# Shaping a nanobody against LexA

An exposed phenylalanine at the end of a helix marks this site on LexA, the bacterial repressor of the SOS response to DNA damage, here from Pseudomonadota. The binder is a nanobody. Every structure and outcome below comes from a predictive model, and no binding has been measured.

Target sequence: MADDLTSRQREILDFIRNSLEVFSVPPTRAEIASAFGFASPNAAEDHLKALAKKGAITLEHGSARGIRLVEQLGLPLIGTVAAGSPLLAVENRLGQLRIDPGLFTPQADFLLRVRGLSMIEAGILDGDLLAVHRTSEAANGQIVIARIGDEVTVKRFKRRGTMVELIAENRDFAPILVNTRKESLTIEGIAVGLIRDGRTL

Starting nanobody: QVQLQESGGGLVQAGGSLRLSCAASGNNLSGYGVGWYRQAPGKEREFVAGILDTPKLNADSVKGRFTISRDNAKNTVYLQMNSLKPEDTAVYYCAAYNKSEKRQYWGQGTQVTVSS

Predicted structure:
Amino acid sequence: MADDLTSRQREILDFIRNSLEVFSVPPTRAEIASAFGFASPNAAEDHLKALAKKGAITLEHGSARGIRLVEQLGLPLIGTVAAGSPLLAVENRLGQLRIDPGLFTPQADFLLRVRGLSMIEAGILDGDLLAVHRTSEAANGQIVIARIGDEVTVKRFKRRGTMVELIAENRDFAPILVNTRKESLTIEGIAVGLIRDGRTL
Amino acid sequence: QVQLQESGGGLVQAGGSLRLSCAASGNNLSGYGVGWYRQAPGKEREFVAGILDTPKLNADSVKGRFTISRDNAKNTVYLQMNSLKPEDTAVYYCAAYNKSEKRQYWGQGTQVTVSS
Repeated sequence: MADDLTSRQREILDFIRNSLEVFSVPPTRAEIASAFGFASPNAAEDHLKALAKKGAITLEHGSARGIRLVEQLGLPLIGTVAAGSPLLAVENRLGQLRIDPGLFTPQADFLLRVRGLSMIEAGILDGDLLAVHRTSEAANGQIVIARIGDEVTVKRFKRRGTMVELIAENRDFAPILVNTRKESLTIEGIAVGLIRDGRTL
Repeated sequence: QVQLQESGGGLVQAGGSLRLSCAASGNNLSGYGVGWYRQAPGKEREFVAGILDTPKLNADSVKGRFTISRDNAKNTVYLQMNSLKPEDTAVYYCAAYNKSEKRQYWGQGTQVTVSS
């Protein structure tokens, strides 16, 4: 099947691709208009709608930088989280995997590379990719991505009043006990799935 | 292979201007995409402005207050920051992306503080 994009549509798509690759953000309508000499951001929007109709991109309503490439549709992969850094910060990203976020319920927002052995009895192994739904709320028994101070950990969640247990699924690891009156605890998300590369089997 | 050093940060009153510099050594920045990012305390690092290496594709800040530019003779990229506000207070980082290596290089950052 031959490409069905016009030459101009391909140039705009390449600009979007370059912006995403180089800066990790897509251009705005205004930036596209400036780069291609269009009269207005509305003219850029018309080209973007044509690209979306042809299936090259998706457009998120109400977002100035809501352009996504269909060829790169998927989830950001998070590796080592720098101390005090937000999980999805650019410095923590290892790349992006083409995985449908809707494969999981609730929808996955990112993948986290598992490091260590603390969750092995739940079947979560070192090197696995954990699919995570972003939320600040967790129910007892869920596996959470929790932040304590500057550090992030993956554990099973159990709350009783102001006390939270972050429980390893490995008998060689002690639970982490957090008194939420004395210590800062932030839930970054809940685990909704697991992906294991066959080369690690 | 490229080392980046930011400079030009400091304390400035609201409404003032600063020009940040990102000087490269170890390799020529021609062929790199170069961006400026900033991180305020307790916030995510965010994109500020970028310049691509092709002559027909250049991206600038959407706010109209900041302008990115490149001087190939000096192997340096600049961020001109005008009409500064206290909300612009952050550590500013320069990053250079090499498409053939698929690798990004970061500077150490420079502090910008805007007083009211």

Numbering runs sequentially along each chain, with no antibody scheme. The phenylalanine is the target's F23. At the start, the binder's framework residue F47 and CDR2 residue L52 lie against it, while CDR3 reaches the target's N18, E21 and V22. Each round edits the best design so far, called the incumbent. Edited positions always belong to the binder.

## CDR2 beside F23

What happens when round 1 pairs G50L with L57E? In CDR2, G50 grazes the target's F23, and L57 rests on its F15.

Prediction: Computed binding goes down sharply, and the starting design stays. The model cannot place the variant with confidence. Leucine may crowd F23, or glutamate may suit the nonpolar F15 poorly, but the two effects cannot be separated.

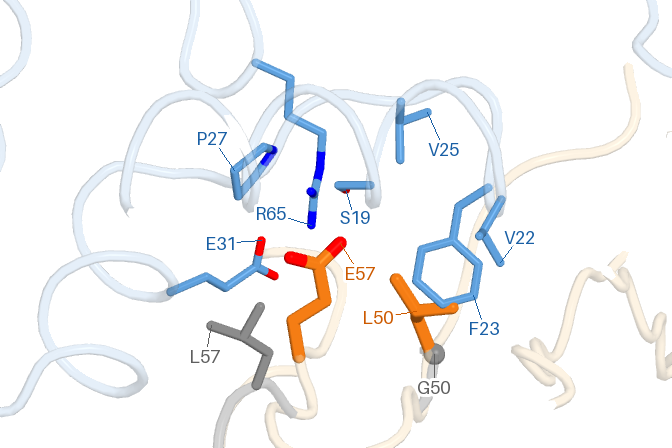
G50L and L57E near the target's F23, V25, P27 and E31, with old side chains gray, new ones orange and target residues blue. The close-ups each come from a single predicted structure, whose polar contacts are dashed; the text follows the consensus of the predictions, so the two can differ.

How does G50N fare alone in round 2? It puts a polar side chain where glycine just reaches the target's F23.

Prediction: The edit is predicted to be severely damaging and is dropped. Again no reliable pose emerges. Both replacements add bulk, which suggests there is little room here for a side chain.

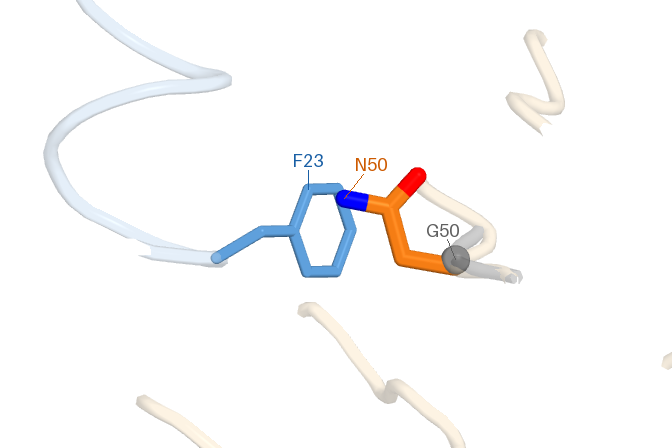
G50N beside the target's F23.

## CDR3 along the helix

What does K99L do in round 3? K99, in CDR3, forms a hydrogen bond with the target's N18.

Prediction: The variant scores above the start and becomes the incumbent. L99 lies against the target's N18 and V22, while the binder's L57 gains contact with P27 and its K102 with E21. Covering the nonpolar V22 probably repays the loss of an exposed hydrogen bond, for which water competes.

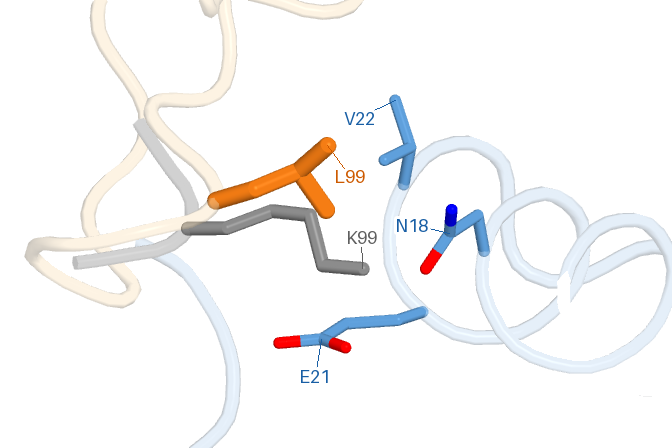
K99L with the target's N18, E21 and V22.

What comes of L57T with L99I in round 4? L57 now touches the target's F15, F23, P27 and E31, and L99 covers its N18 and V22.

Prediction: The pair is predicted to be very harmful, so both leucines stay. The model finds no convincing arrangement. Threonine and isoleucine branch close to the backbone and may fit where leucine does only with difficulty, though either edit could be responsible.

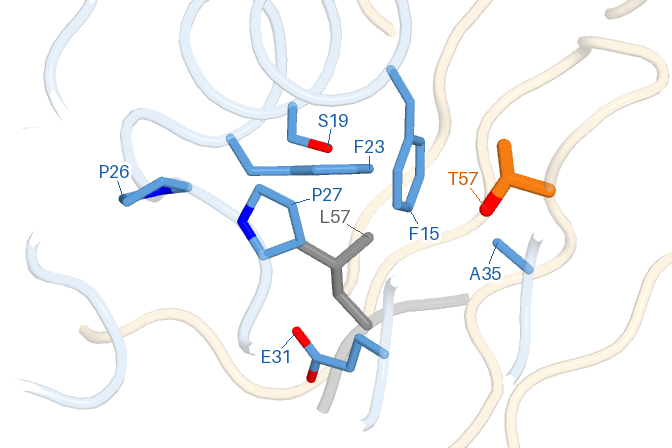
L57T among the target's F15, F23, P27 and E31.

## The CDR2 loop

What is the effect of P55L in round 5? The CDR2 proline sits against the target's F15 and A35.

Prediction: Computed binding goes up, and L55 is carried forward. It keeps both contacts and adds the target's E31, and the binder's T54 gains a hydrogen bond to the backbone of A35. In exchange, the binder's L52 leaves F15 and V22, and its L57 leaves F15. Removing proline's ring may let the loop settle differently while staying nonpolar.

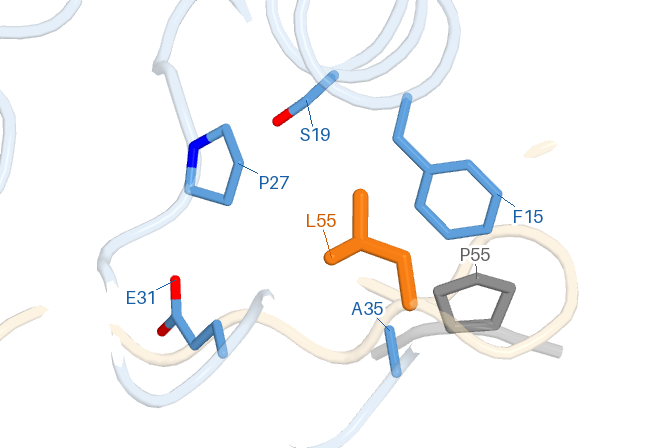
P55L with the target's F15, E31 and A35.

How do L57I and A59L perform in round 6? L57 contacts the target's F23 and E31, while A59 only brushes its R65.

Prediction: Together they score below the incumbent and are discarded. I57 keeps those partners and adds the target's V25, whereas L59 makes no lasting contact. The contacts do not explain the decline, and neither edit can be singled out.

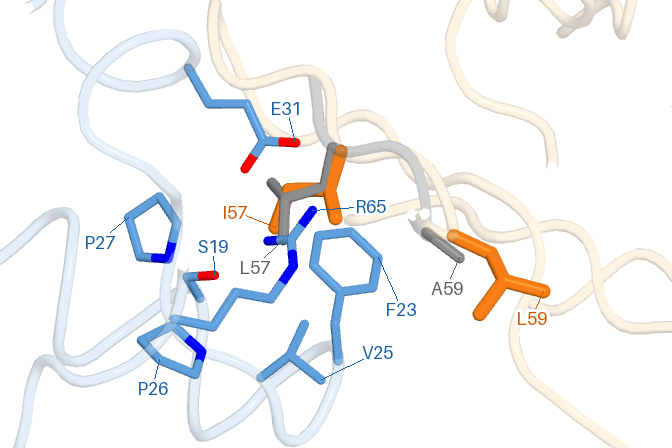
L57I and A59L near the target's F23, V25, E31 and R65.

What follows from I51L in round 7? I51 has only a glancing contact with the target's F23.

Prediction: The edit is predicted to be tolerated, with no clear gain, so I51 stays. Leucine touches F23 just as lightly. The binder's Y37 gains contacts with the target's F23 backbone and V90, and its R45 with E91. Meanwhile T54 loses its bond to A35, and L99 leaves N18 and E21. These shifts may roughly cancel.

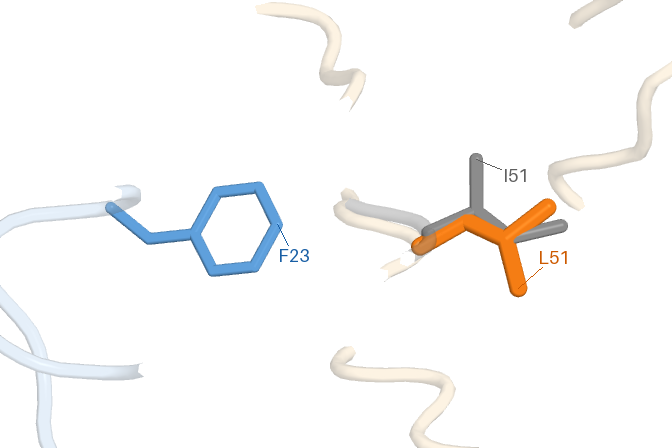
I51L beside the target's F23.

## CDR1 and the tip of CDR2

Where does V34S lead in round 8? V34, in CDR1, makes marginal contact with the target's F23.

Prediction: It is predicted to destabilize the complex and is not kept. Serine remains marginal, but the binder's L52 and L99 lose the target's N18, and T54 loses its hydrogen bond. This position usually faces a nanobody's core, so valine probably supports the loops from beneath.

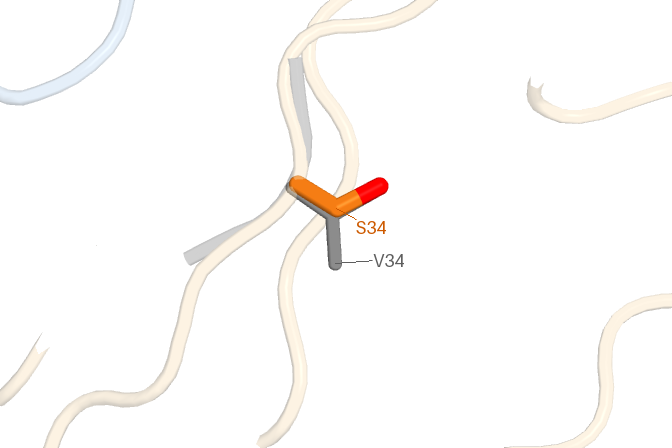
V34S, with no target residue close enough to be drawn.

What does G33W bring in round 9? This CDR1 glycine skims the target's V22.

Prediction: Computed binding goes down steeply, and glycine stays. The variant has no dependable pose. Tryptophan is probably too large for a spot this close to the helix.

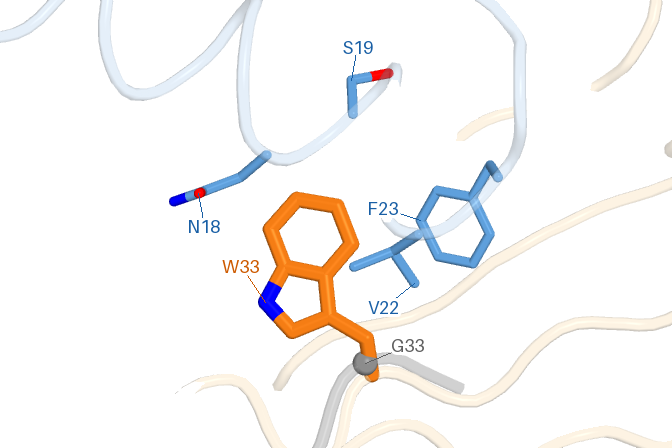
G33W near the target's N18, S19, V22 and F23.

How does round 10 turn out with T54G? T54, in CDR2, forms a hydrogen bond with the backbone of the target's A35.

Prediction: The edit is predicted to be harmful, leaving the incumbent in place. G54 has no persistent contact with the target. The lost bond is a likely cause, and glycine may also loosen the loop.

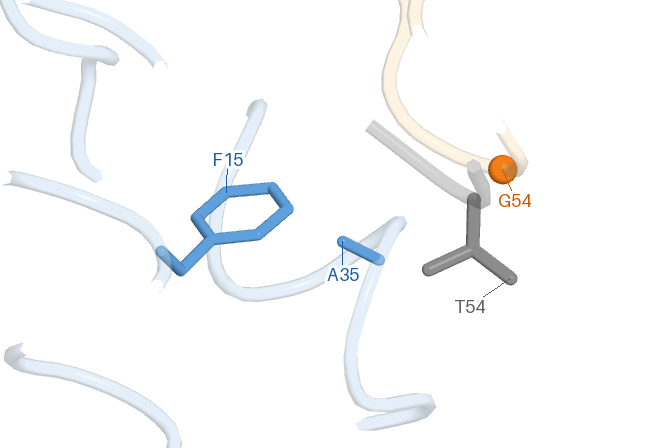
T54G near the target's F15 and A35.

## The charged edge of CDR3

What happens with K102Q in round 11? K102, in CDR3, forms a salt bridge with the target's E21.

Prediction: The variant scores far below the incumbent and is set aside. Its placement on LexA becomes uncertain. Glutamine is polar but neutral, so the positive charge appears to matter.

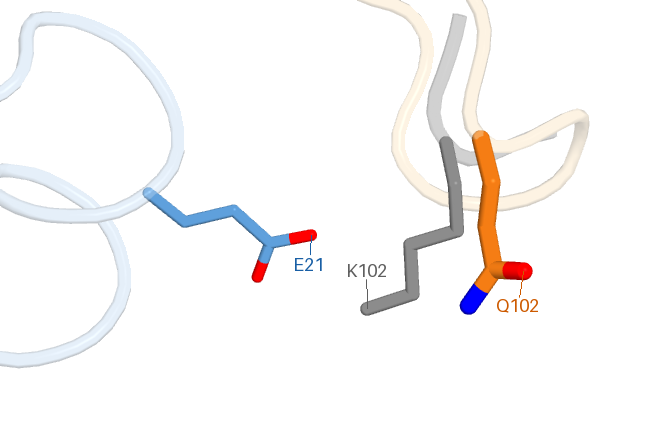
K102Q beside the target's E21.

What happens with K102R in round 12? It replaces the same lysine, still paired with the target's E21.

Prediction: Arginine is predicted to be advantageous and joins the incumbent. The pose shifts, and R102 pairs with the target's D14 while lying against the like-charged R17. The binder's Y37 bonds to the backbone of V22, and its L52 gains F15 and S19. The binder's F47 loses V25, T54 loses A35, and L55 loses F15. Arginine's broad charged tip may reach acidic partners more easily, though the rearrangement makes the cause hard to isolate.

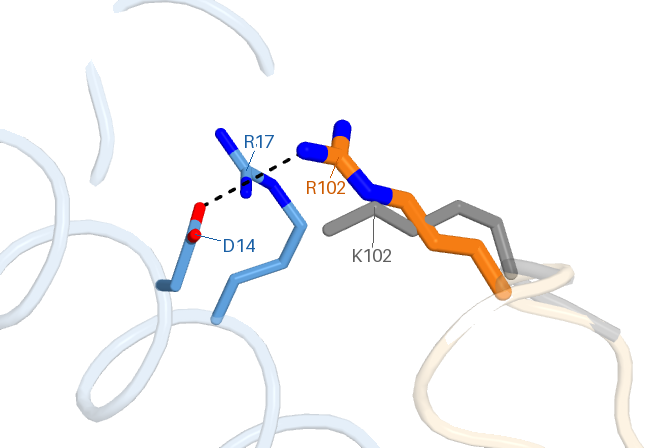
K102R with the target's D14 and R17.

## CDR2 between F15 and E31

What do L55V and L57F produce in round 13? In the incumbent's pose, L55 touches the target's F23 and E31, and L57 touches only F23.

Prediction: The pair is predicted to stabilize the complex, and both edits are kept. The pose moves again. V55 rests on the target's F15 and A35, and F57 spans its F15, S19, F23, P27 and E31. The backbone of the binder's N58 bonds to E31, its F47 regains V25, and its R45 meets E91. The binder's Y37 and L52 give up their gains from round 12, and R102 now sits by the target's E21 and R98. The aromatic ring plausibly fills the patch while valine makes room, but the credit belongs to the pair.

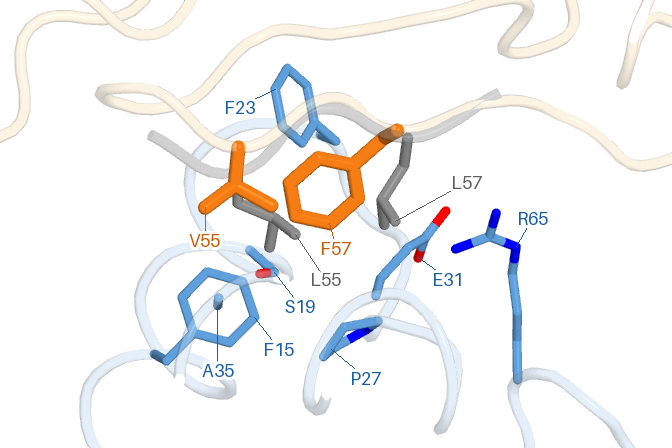
L55V and L57F among the target's F15, S19, F23, P27, E31 and A35.

What is the result of L52Q in round 14? L52 lies against the target's N18 and F23.

Prediction: Computed binding goes down, so leucine stays. Q52 holds on to F23 but not N18, and the binder's R45 and R102 move off the target's E91 and R98, respectively. A polar amide is probably a poorer neighbor for the aromatic ring.

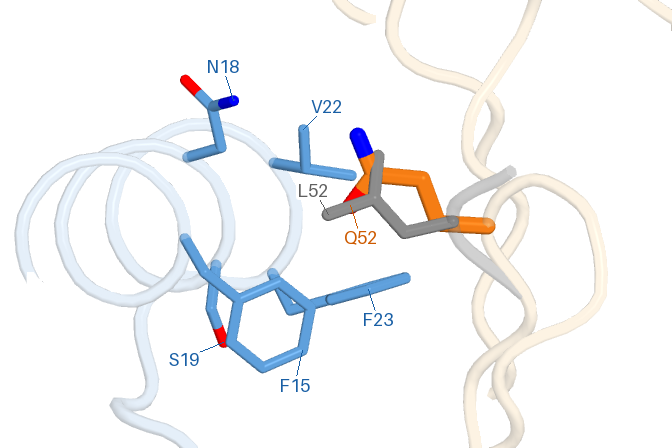
L52Q near the target's N18, V22 and F23.

How does N58Y compare in round 15? N58 uses its backbone to form hydrogen bonds with the target's E31 and R65.

Prediction: The variant scores level with the incumbent, which keeps N58. Tyrosine preserves those bonds, although the binder's R102 no longer rests on the target's R98. Bonds made through the backbone probably leave the side chain some freedom.

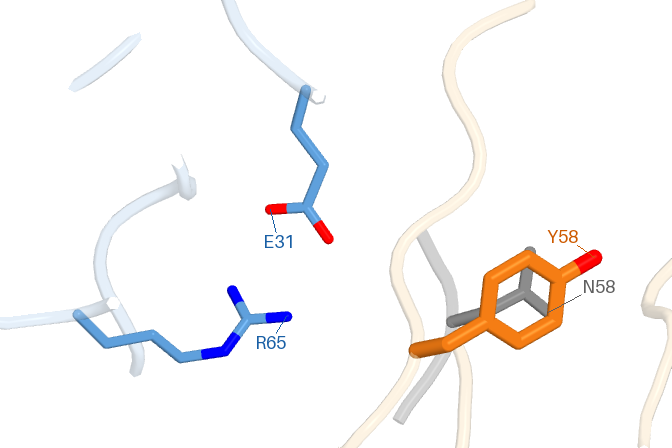
N58Y with the target's E31 and R65.

What does D53S do in round 16? D53, in CDR2, has no regular partner on the target.

Prediction: The edit is predicted to be harmless but brings no clear benefit, so it is not adopted. S53 finds no partner either, which may explain the small effect. The binder's R45 and R102 lose the target's E91 and R98 without an evident cost.

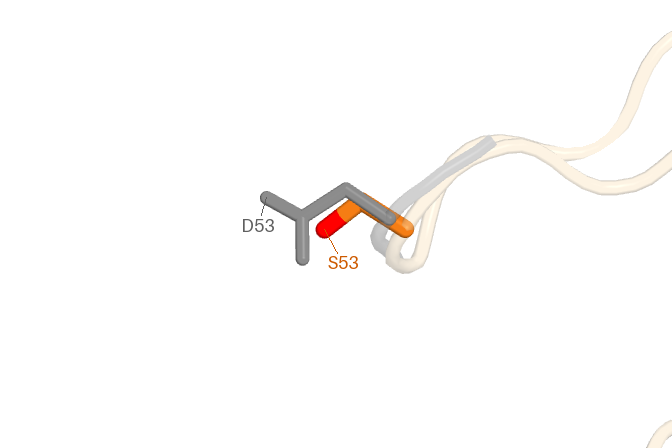
D53S, with no target residue close enough to be drawn.

## What LexA asks of a binder

The best design is the one from round 13, carrying P55V, L57F, K99L and K102R relative to the start. Its computed binding is far above the starting design's, and its modelled interface is moderately confident.

Final nanobody: QVQLQESGGGLVQAGGSLRLSCAASGNNLSGYGVGWYRQAPGKEREFVAGILDTVKFNADSVKGRFTISRDNAKNTVYLQMNSLKPEDTAVYYCAAYNLSERRQYWGQGTQVTVSS

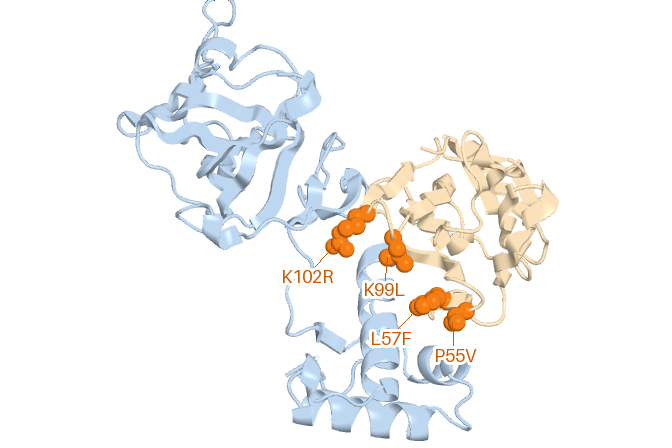
The whole final complex, with the target pale blue, the binder pale orange and the side chains that differ from the start as orange spheres.

The predictions favor nonpolar cover for the target's F15, V22 and F23. The binder supplies it with F47, L52 and L99, and with a compact V55 beside an aromatic F57, a combination tested only as a pair. They also favor a positive charge at binder position 102, preferably arginine, which ends up sharing the target's E21 with the binder's Y97.

The backbone at binder position 58 bonds to the target's E31 and R65 with either side chain tried. The binder's Y37, R45, Q104 and W106 extend the interface over the target's V90, E91 and L94, but none of them was edited.

The predictions argue against added bulk at the binder's G33 and G50, the polar replacements tried at V34 and L52, and a neutral glutamine at 102. They also disfavor glycine at 54, at least while T54 bonds to the target. The edits at 51, 53 and 58 make little predicted difference.